Mutating an antibody Fv against a winged helix-turn-helix protein

The starting design was an antibody Fv modelled against a winged helix-turn-helix domain-containing protein from Alicyclobacillus, with both VH and VL on the target. All structures and binding outcomes here were computed, not measured. Numbering runs sequentially along each chain.

Target: MDTNFTQVALRPGLVLDFHREELVQDGLSVSLSKIQFRILHLLALHLGHPVRTDDIIEYAWGKERNISRSELYVYISRLRARVGDNPYSPKLIISIRGLGYLLRSEMEKSS

Starting design: VH: QVQLVQSGAEVKKPGASVKVSCKASGYTSTFDLSHWVRQAPGQGLEWVGWILIEEDLTFYAQKFRGRVTMTRDTSISTAYMELSRLRSDDTAVYYCARVDVSRRRRSNSSPPWGRGTLVTVSS VL: QAVLTQPPSVSGAPGQRVTISCTGSSSSVVVLPLLHWYQQLPGTAPKLLIYEVNKRPSGVPDRFSGSKSGTSASLAITGLQAEDEADYYCQSLDLNKQSKVFGGGTQLTVL

Co-folded model of the target and the binder:
């Protein structure tokens, strides 16, 4: 990890811990699979900015794996459930049809 | 090669609004992210926000929320940035830059930038 | 407090090597792996010079290079030429604000 931070708050009571590779939800740690963590990690490194499907797949599964867009869609669906994001009106993991995904935090500091 | 043509210089009084345009010529991308960056005279660069042209999705720097609105007209490949309740410290050159986010970032080219639009706010 | 701090100016003679630093503040959360460098010649728009720390776009000579260590990134220019006289900005992502941020800029003078 080549950053000066170890975690990102996604909304009140929900934190992604980069070092422990876990979600912390209302004070309770919930572990993520390696793939789940890597997807969220890349999206968090680009927080508030779109990330292409091909870049997500390469980061999560590696350059030599040929994972389909529909397989990624399944993982995103599971991630939305894990973070409590509404699949019909998502506020954290936003799909951009034909492009990829972005992660937005509902936590914004005033300064 | 994409070229960005911005609207001309503007002179405004405090409290007014300004709307700057940025038209892409020779461009057919469906996933064009238009960034806006400003530069006050003799000062550094400051990011204002982005609009995703095809999805009308926006994201603004916190400093400008409530005063900036970004829009687009896809039929003429044009993005707009409107800044309201202008103050003298909004005097700056406003640049647009376009990034095709559907393509892998490539080592063979830079994203295009407009030449900038000077907005002067004076009483 | 500046999020990304650069020296206000640097200088060098033709043929020499200069470096420009870009340091993330301890109170900010900047994504150094996504740090970019821009060159701005007098009277012109900024131009991407280095992306993702050390990658060069097509047309940028290899005498421009980048690196990072800890909370800092560095732009190096070797074989300094008169046309390198410009302002140089680093840019990254501030996760607290979900916003792109630029350093204050460094004026390079070629003596």
């Amino acid at each position: 990890m080549d950053t000066n931070f170890t975690q990102v708050a996604l909304r009140p009571g929900l934190v992604l811990d980069f070092h422990r590779e876990e979600l912390v939800q209302d004070g309770l740690s919930v572990s993520l699979s390696k793939i789940q963590f890597r997807i969220l990690h890349l999206l968090a490194l680009h927080l508030g900015h779109p990330v292409r499907t091909d870049d997500i797949i390469e980061y999560a599964w590696g350059k030599e794996r040929n994972i389909s867009r529909s397989e990624l869609y399944v993982y995103i669906s599971r991630l939305r459930a894990r973070v409590g994001d509404n699949p019909y009106s998502p506020k954290l993991i936003i799909s951009i049809r034909g492009l990829g995904y972005l992660l937005r935090s509902e936590m914004e500091k005033s300064s | 090669q994409v070229q960005l043509v911005q609207s001309g210089a503007e002179v405004k009084k405090p409290g007014a609004s300004v709307k700057v345009s940025c038209k892409a010529s020779g461009y057919t991308s469906t996933f064009d992210l238009s960034h806006w960056v400003r530069q006050a005279p003799g000062q550094g660069l400051e990011w204002v926000g982005w609009i995703l042209i095809e999805e009308d999705l926006t994201f603004y720097a916190q400093k400008f929320r409530g005063r900036v609105t970004m829009t687009r007209d896809t039929s003429i490949s044009t993005a707009y940035m409107e800044l309201s309740r202008l103050r003298s410290d909004d005097t700056a050159v406003y640049y647009c830059a376009r990034v095709d986010v559907s393509r892998r970032r490539r080592s063979n080219s830079s994203p295009p930038w407009g030449r900038g639009t000077l907005v002067t706010v004076s009483s | 407090q500046a999020v990304l701090t650069q020296p206000p100016s640097v200088s060098g003679a033709p043929g020499q090597r200069v470096t420009i630093s870009c340091t993330g503040s301890s109170s900010s959360v900047v994504v150094l792996p996504l740090l970019h460098w821009y060159q701005q010649l007098p009277g012109t728009a900024p131009k991407l010079l280095i992306y993702e720390v050390n990658k060069r776009p097509s047309g940028v000579p290899d005498r421009f290079s980048g690196s990072k260590s800890g909370t800092s990134a560095s732009l190096a220019i070797t074989g300094l030429q008169a046309e390198d006289e410009a302002d140089y900005y680093c840019q990254s992502l501030d996760l607290n604000k979900q916003s792109k941020v630029f350093g204050g800029g460094t004026q390079l003078t070629v003596l």

Centrally, VH W50 hydrogen-bonded to target H49 and lay against target H49, P50 and L102. Nearby, VH L52 and L57 covered target strand residue I96, while VH F31 and V101 met target G98 and L99, respectively. VL held the target's N-terminal stretch, including F5, and its helical residues L45 and H46. This design was the first template, and any mutant that outranked the template replaced it.

VH W50T, in CDR-H2, ranked far worse. No reliable pose emerged, so the new contacts are unknown. Threonine presumably could not span the surface that the indole had covered on target H49, P50 and L102.

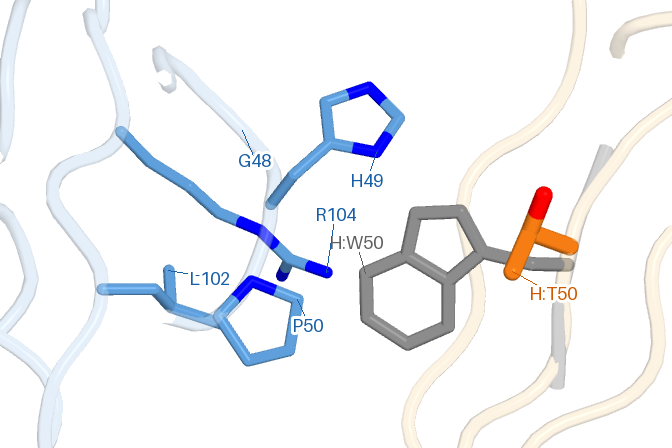
VH W50T overlaid on the template pose near target G48, H49, P50, L102 and R104, with the old side chain gray, the new one orange and target residues blue. Dashes in these pictures mark polar contacts in a single prediction; some don't hold up in repeat predictions, and the text doesn't count them.

VL L95D, in CDR-L3, was predicted to be strongly deleterious. The leucine had rested against target F5, and the mutant could not be placed with confidence. Burying a carboxylate on this nonpolar surface would probably be costly.

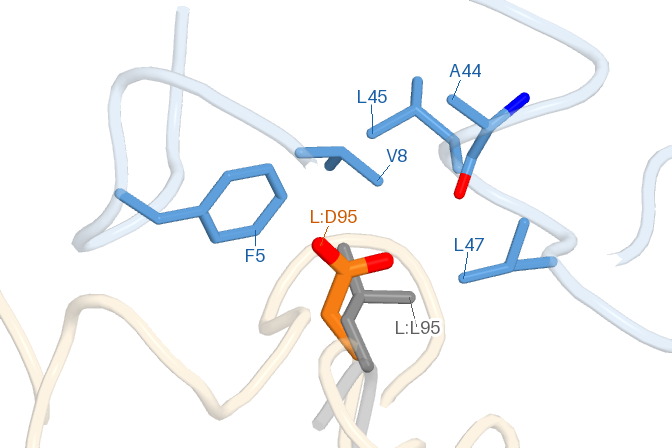
VL L95D overlaid on the template pose near target F5, V8, A44, L45 and L47.

VL P33G, in CDR-L1, ranked better and became the template. Proline had only grazed target T3, and glycine only grazed target D2. However, the backbone of VL S25 gained a hydrogen bond to target N4, and VL L32 formed a main-chain hydrogen bond with target D2. Glycine may have freed the loop to settle against the target's N-terminus.

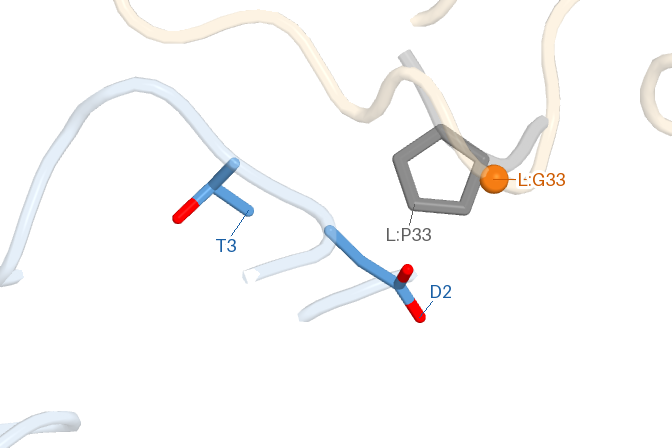
VL P33G beside target D2 and T3.

The double mutant VH F59W with VL L95F ranked far worse. In the template, VH F59 lay against target G48 and R104, and VL L95 now sat among target V8, F18 and L45. The mutant gave no dependable pose. Both side chains grew, so crowding is plausible, but either could have been responsible.

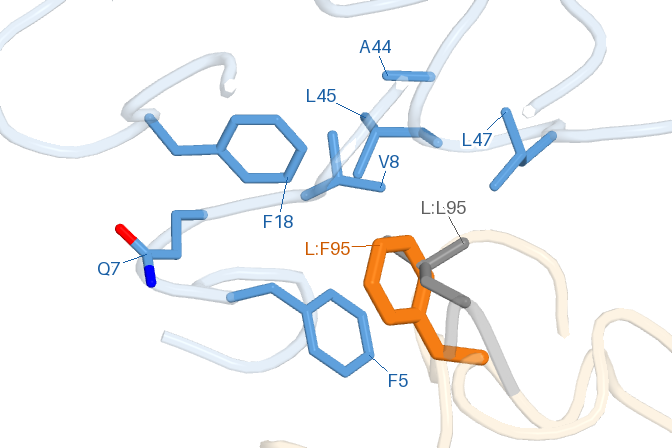
VL L95F with target F5, V8, F18, L45 and their neighbours.

VH S107K, in CDR-H3, was predicted to be neutral and was not kept. Neither serine nor lysine made a lasting contact with the target, which probably explains the indifference. A main-chain hydrogen bond appeared between VL V30 and target N4 without evident benefit.

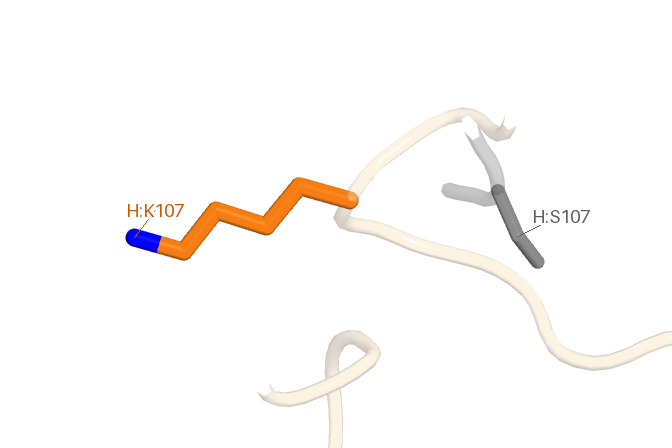
VH S107K with the template overlaid on the mutant pose and no target residue close enough to draw.

VH S102P, also in CDR-H3, was predicted to impair binding severely. Serine had only brushed target R52 and L99, yet the mutant had no reliable pose. Proline restricts the backbone and removes its amide hydrogen, so it may have distorted the loop beside VH V101.

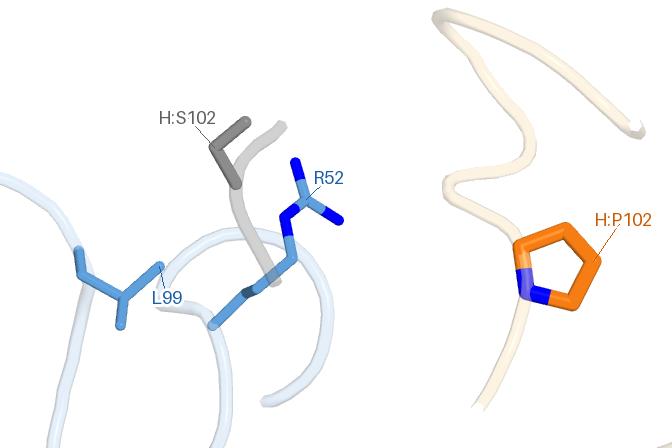
VH S102P overlaid on the template pose near target R52 and L99.

VH E55Q, in CDR-H2, ranked far better and was carried forward. Glutamate had skimmed target I96 and R97, while glutamine skimmed only I96. The hydrogen bond between VL V30 and target N4 appeared here too, but it had also accompanied the neutral VH S107K. Removing a charge may have made the interface rim cheaper to desolvate, though the contacts do not explain so large a gain.

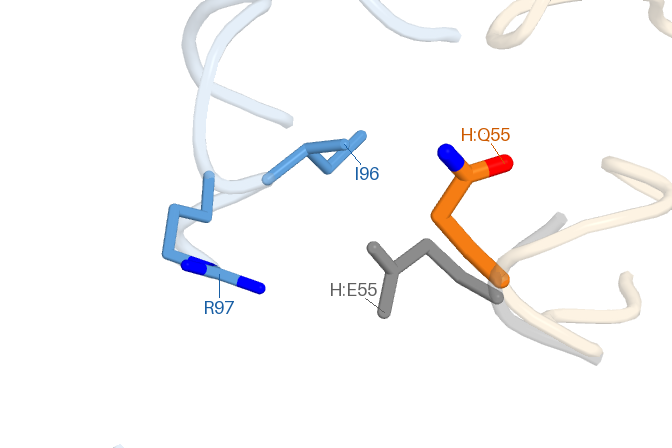
VH E55Q beside target I96 and R97.

VL V29I, in CDR-L1, ranked about the same, leaving the template unchanged. Isoleucine kept valine's contact with target F5 and also reached target T3 and V8, while VH R104 lost its packing against target R52. The extra methylene fitted but brought no net advantage.

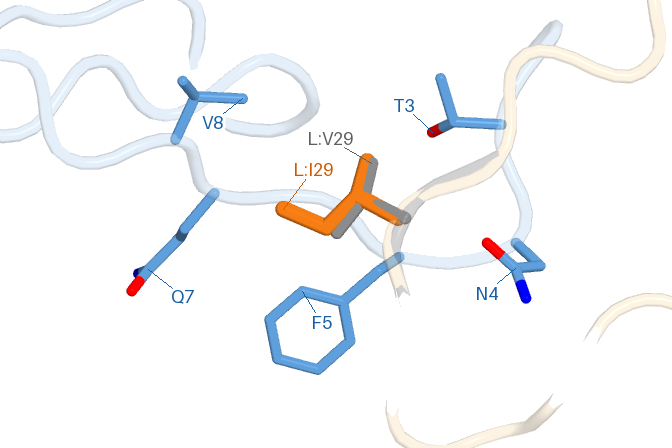
VL V29I with target T3, N4, F5, Q7 and V8.

For VH V101G, in CDR-H3, the prediction was strongly deleterious. Valine had leaned on target L99, and no trustworthy pose was found without it. Glycine removes that hydrophobic contact and loosens the backbone, and either effect could have mattered.

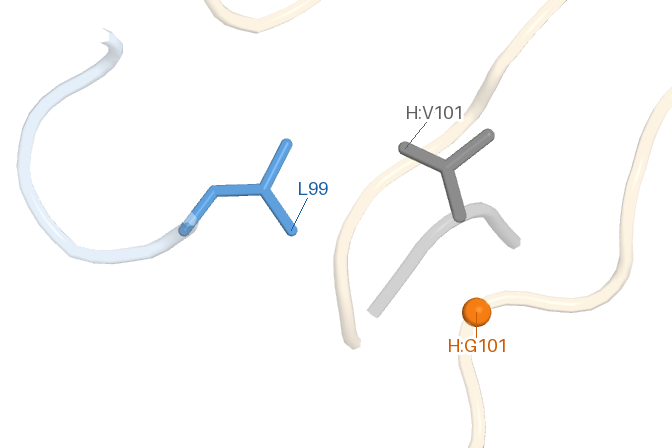
VH V101G overlaid on the template pose near target L99.

Together, VH L52D and V101W ranked far worse. Aspartate scarcely reached target I96, where leucine had packed, and tryptophan held no steady contact in place of valine's with target L99. VH W50 also lost its packing on target H49, as did VH L57 on target I96. VH Q55 gained contact with target I96 and hydrogen bonds to the backbone of target S95 and R97, evidently without compensating. Charge on a hydrophobic patch and excess bulk are both plausible causes, and this pair cannot separate them.

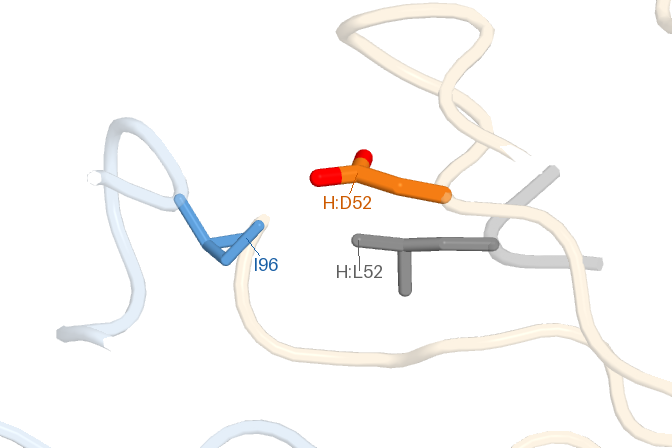
VH L52D beside target I96.

VH F31H, in CDR-H1, was predicted to impair binding greatly. Phenylalanine had covered target G98 and L99. Histidine stayed on G98 and hydrogen-bonded to its backbone but let go of L99, and the bond between VL V30 and target N4 disappeared. Although VH Q55 gained packing on target I96, nonpolar coverage here seems to have been worth more than the new contacts.

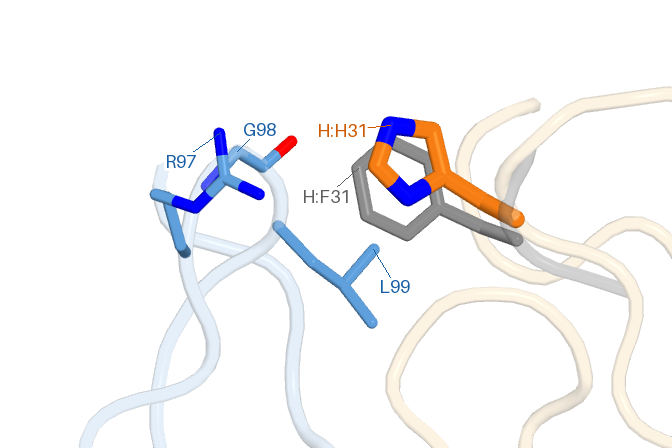
VH F31H with target R97, G98 and L99.

VH W50N ranked level with the template and was not adopted. The tryptophan had been hydrogen-bonded to the backbone of target G48 and packed against target H49, P50 and L102, whereas asparagine hardly met G48. The pose shifted: VH F31 and Q55 picked up target I96, and VH L52 reached target P50, while VH L33, L57 and V101 lost their respective contacts with target P50, I96 and L99. This repacking may have offset the missing indole. Why threonine had fared so differently is unclear, although it is β-branched and was tested on an earlier template.

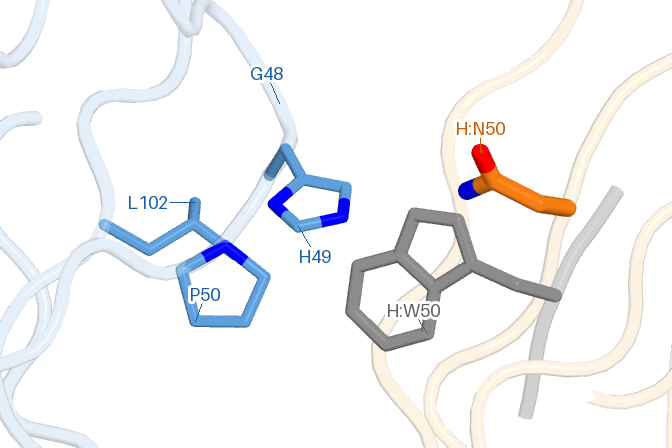
VH W50N with target G48, H49, P50 and L102.

VL L93R with VL K100H, both in CDR-L3, was predicted to improve binding and gave the new template. Leucine had lain against target H46 and L47. Arginine instead packed against target H49, which the lysine had contacted and the new histidine only grazed. VL L95 also gained packing on target L45. In effect the pair moved a long cationic side chain to another position, perhaps a better approach to the target's imidazole, but neither mutation can be credited alone.

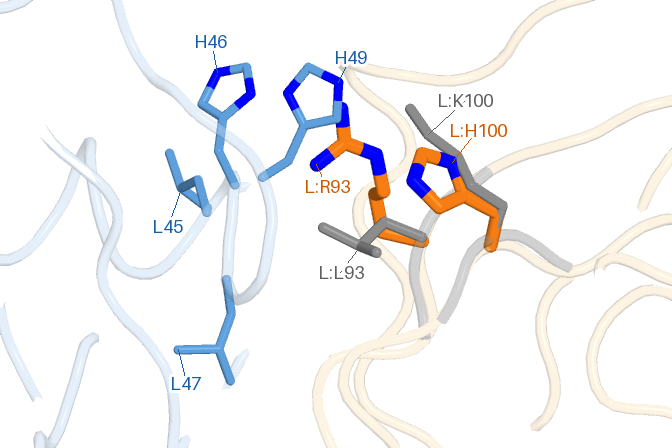
VL L93R and K100H with target L45, H46, L47 and H49.

VH V101L was predicted to be neutral, and valine stayed. Leucine preserved the contact with target L99, added target P50 and made a hydrogen bond from its backbone to target R52. A medium aliphatic side chain on target L99 appeared to be sufficient.

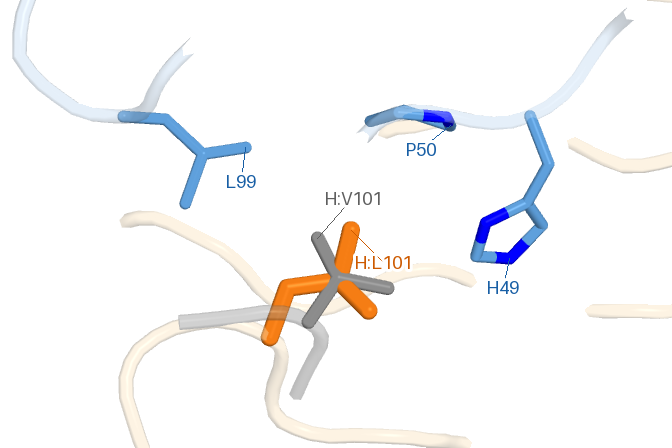
VH V101L with target H49, P50 and L99.

Combining VH L57I with VL L95W gave a mutant that ranked far worse. Isoleucine remained on target I96. Tryptophan kept target V8 and F18, exchanged target L45 for F5 and L47, and hydrogen-bonded to the backbone of target A44. Meanwhile VH W50 lost its packing against target H49 and L102. The larger ring may have levered the central contacts apart, though a contribution from VH L57I cannot be excluded.

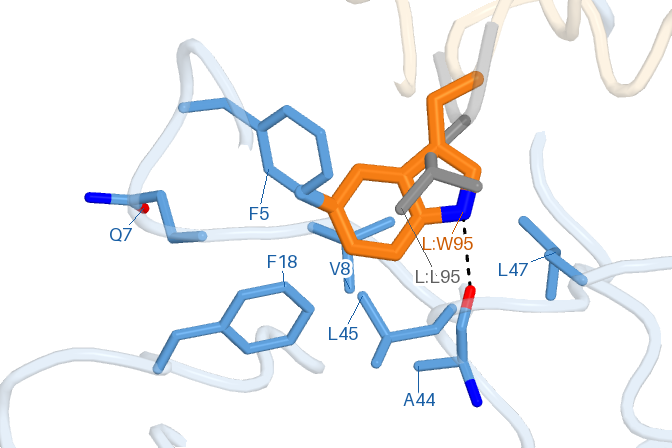
VL L95W with target F5, V8, F18, A44, L45 and L47.

VL Q98R, in CDR-L3, ranked worse. Glutamine had packed against target L47, R104 and S105 and hydrogen-bonded to the S105 backbone. Arginine retained L47 and S105, bonding to S105 and the backbone of target A9, but lost R104. VL L95 also traded target F18 for F5. A positive charge near target R104 may have been less suitable than the neutral amide.

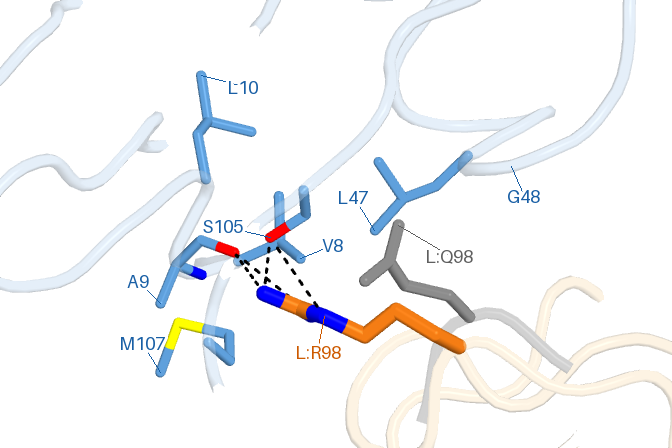
VL Q98R with target A9, L47, S105 and their neighbours.

VL V29I with VL V31L, both in CDR-L1, was predicted to be deleterious. VL residue 29 stayed on target F5, while residue 31 kept target L45 but lost F5. VL K68 gained a salt bridge to target D2. Since V29I alone had been neutral, V31L is the likelier cause, although that comparison used an earlier template.

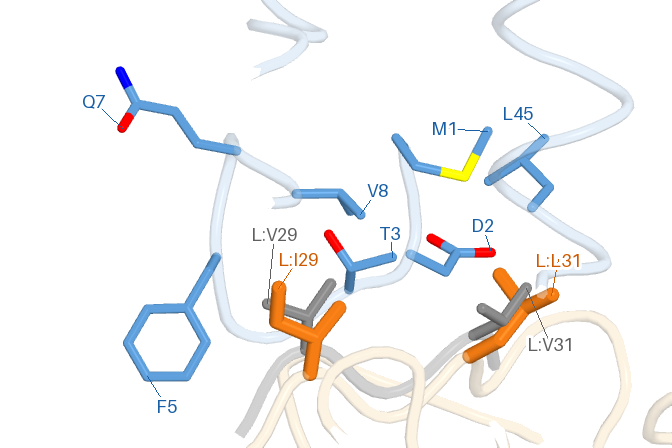
VL V29I and V31L with target D2, F5, L45 and their neighbours.

The best design overall carried VH E55Q and VL P33G, L93R and K100H. It ranked far better than the start, and its interface was predicted with confidence.

Final design: VH: QVQLVQSGAEVKKPGASVKVSCKASGYTSTFDLSHWVRQAPGQGLEWVGWILIEQDLTFYAQKFRGRVTMTRDTSISTAYMELSRLRSDDTAVYYCARVDVSRRRRSNSSPPWGRGTLVTVSS VL: QAVLTQPPSVSGAPGQRVTISCTGSSSSVVVLGLLHWYQQLPGTAPKLLIYEVNKRPSGVPDRFSGSKSGTSASLAITGLQAEDEADYYCQSRDLNKQSHVFGGGTQLTVL

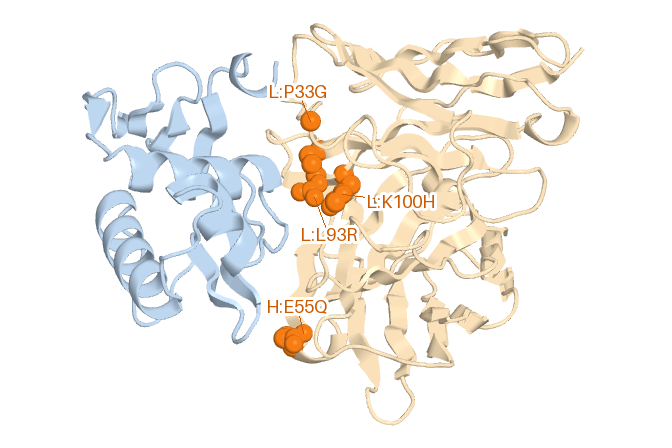
The final complex, with the target pale blue, the binder pale orange and side chains that differ from the start as orange spheres.

The predictions favor closely fitted nonpolar side chains on either side of the target's G48 to P50 loop. On one side, that means phenylalanine at VH 31 over target G98 and L99, valine or leucine at VH 101 on target L99, and the retained VH L52 and L57 on target I96. On the other, it means valine or isoleucine at VL 29 and valine at VL 31 around target F5, with leucine at VL 95 among target V8, F18 and L45. The loop itself is covered by VH L33, W50 and F59 and by VL R93, introduced together with VL H100. Asparagine was tolerated at VH 50 with a shifted pose.

Around the rim, the predictions favor neutral glutamine at VH 55 and VL 98, and glycine at VL 33. They disfavor aspartate at VL 95 and, in VH, histidine at 31, threonine at 50, glycine at 101 and proline at 102. Aromatics at VL 95 or VH 101 and aspartate at VH 52 also look risky, though they were tested only in pairs. Extra contacts alone were a poor guide: the predicted gains came from adjusting charge and loop freedom around a largely preserved hydrophobic core.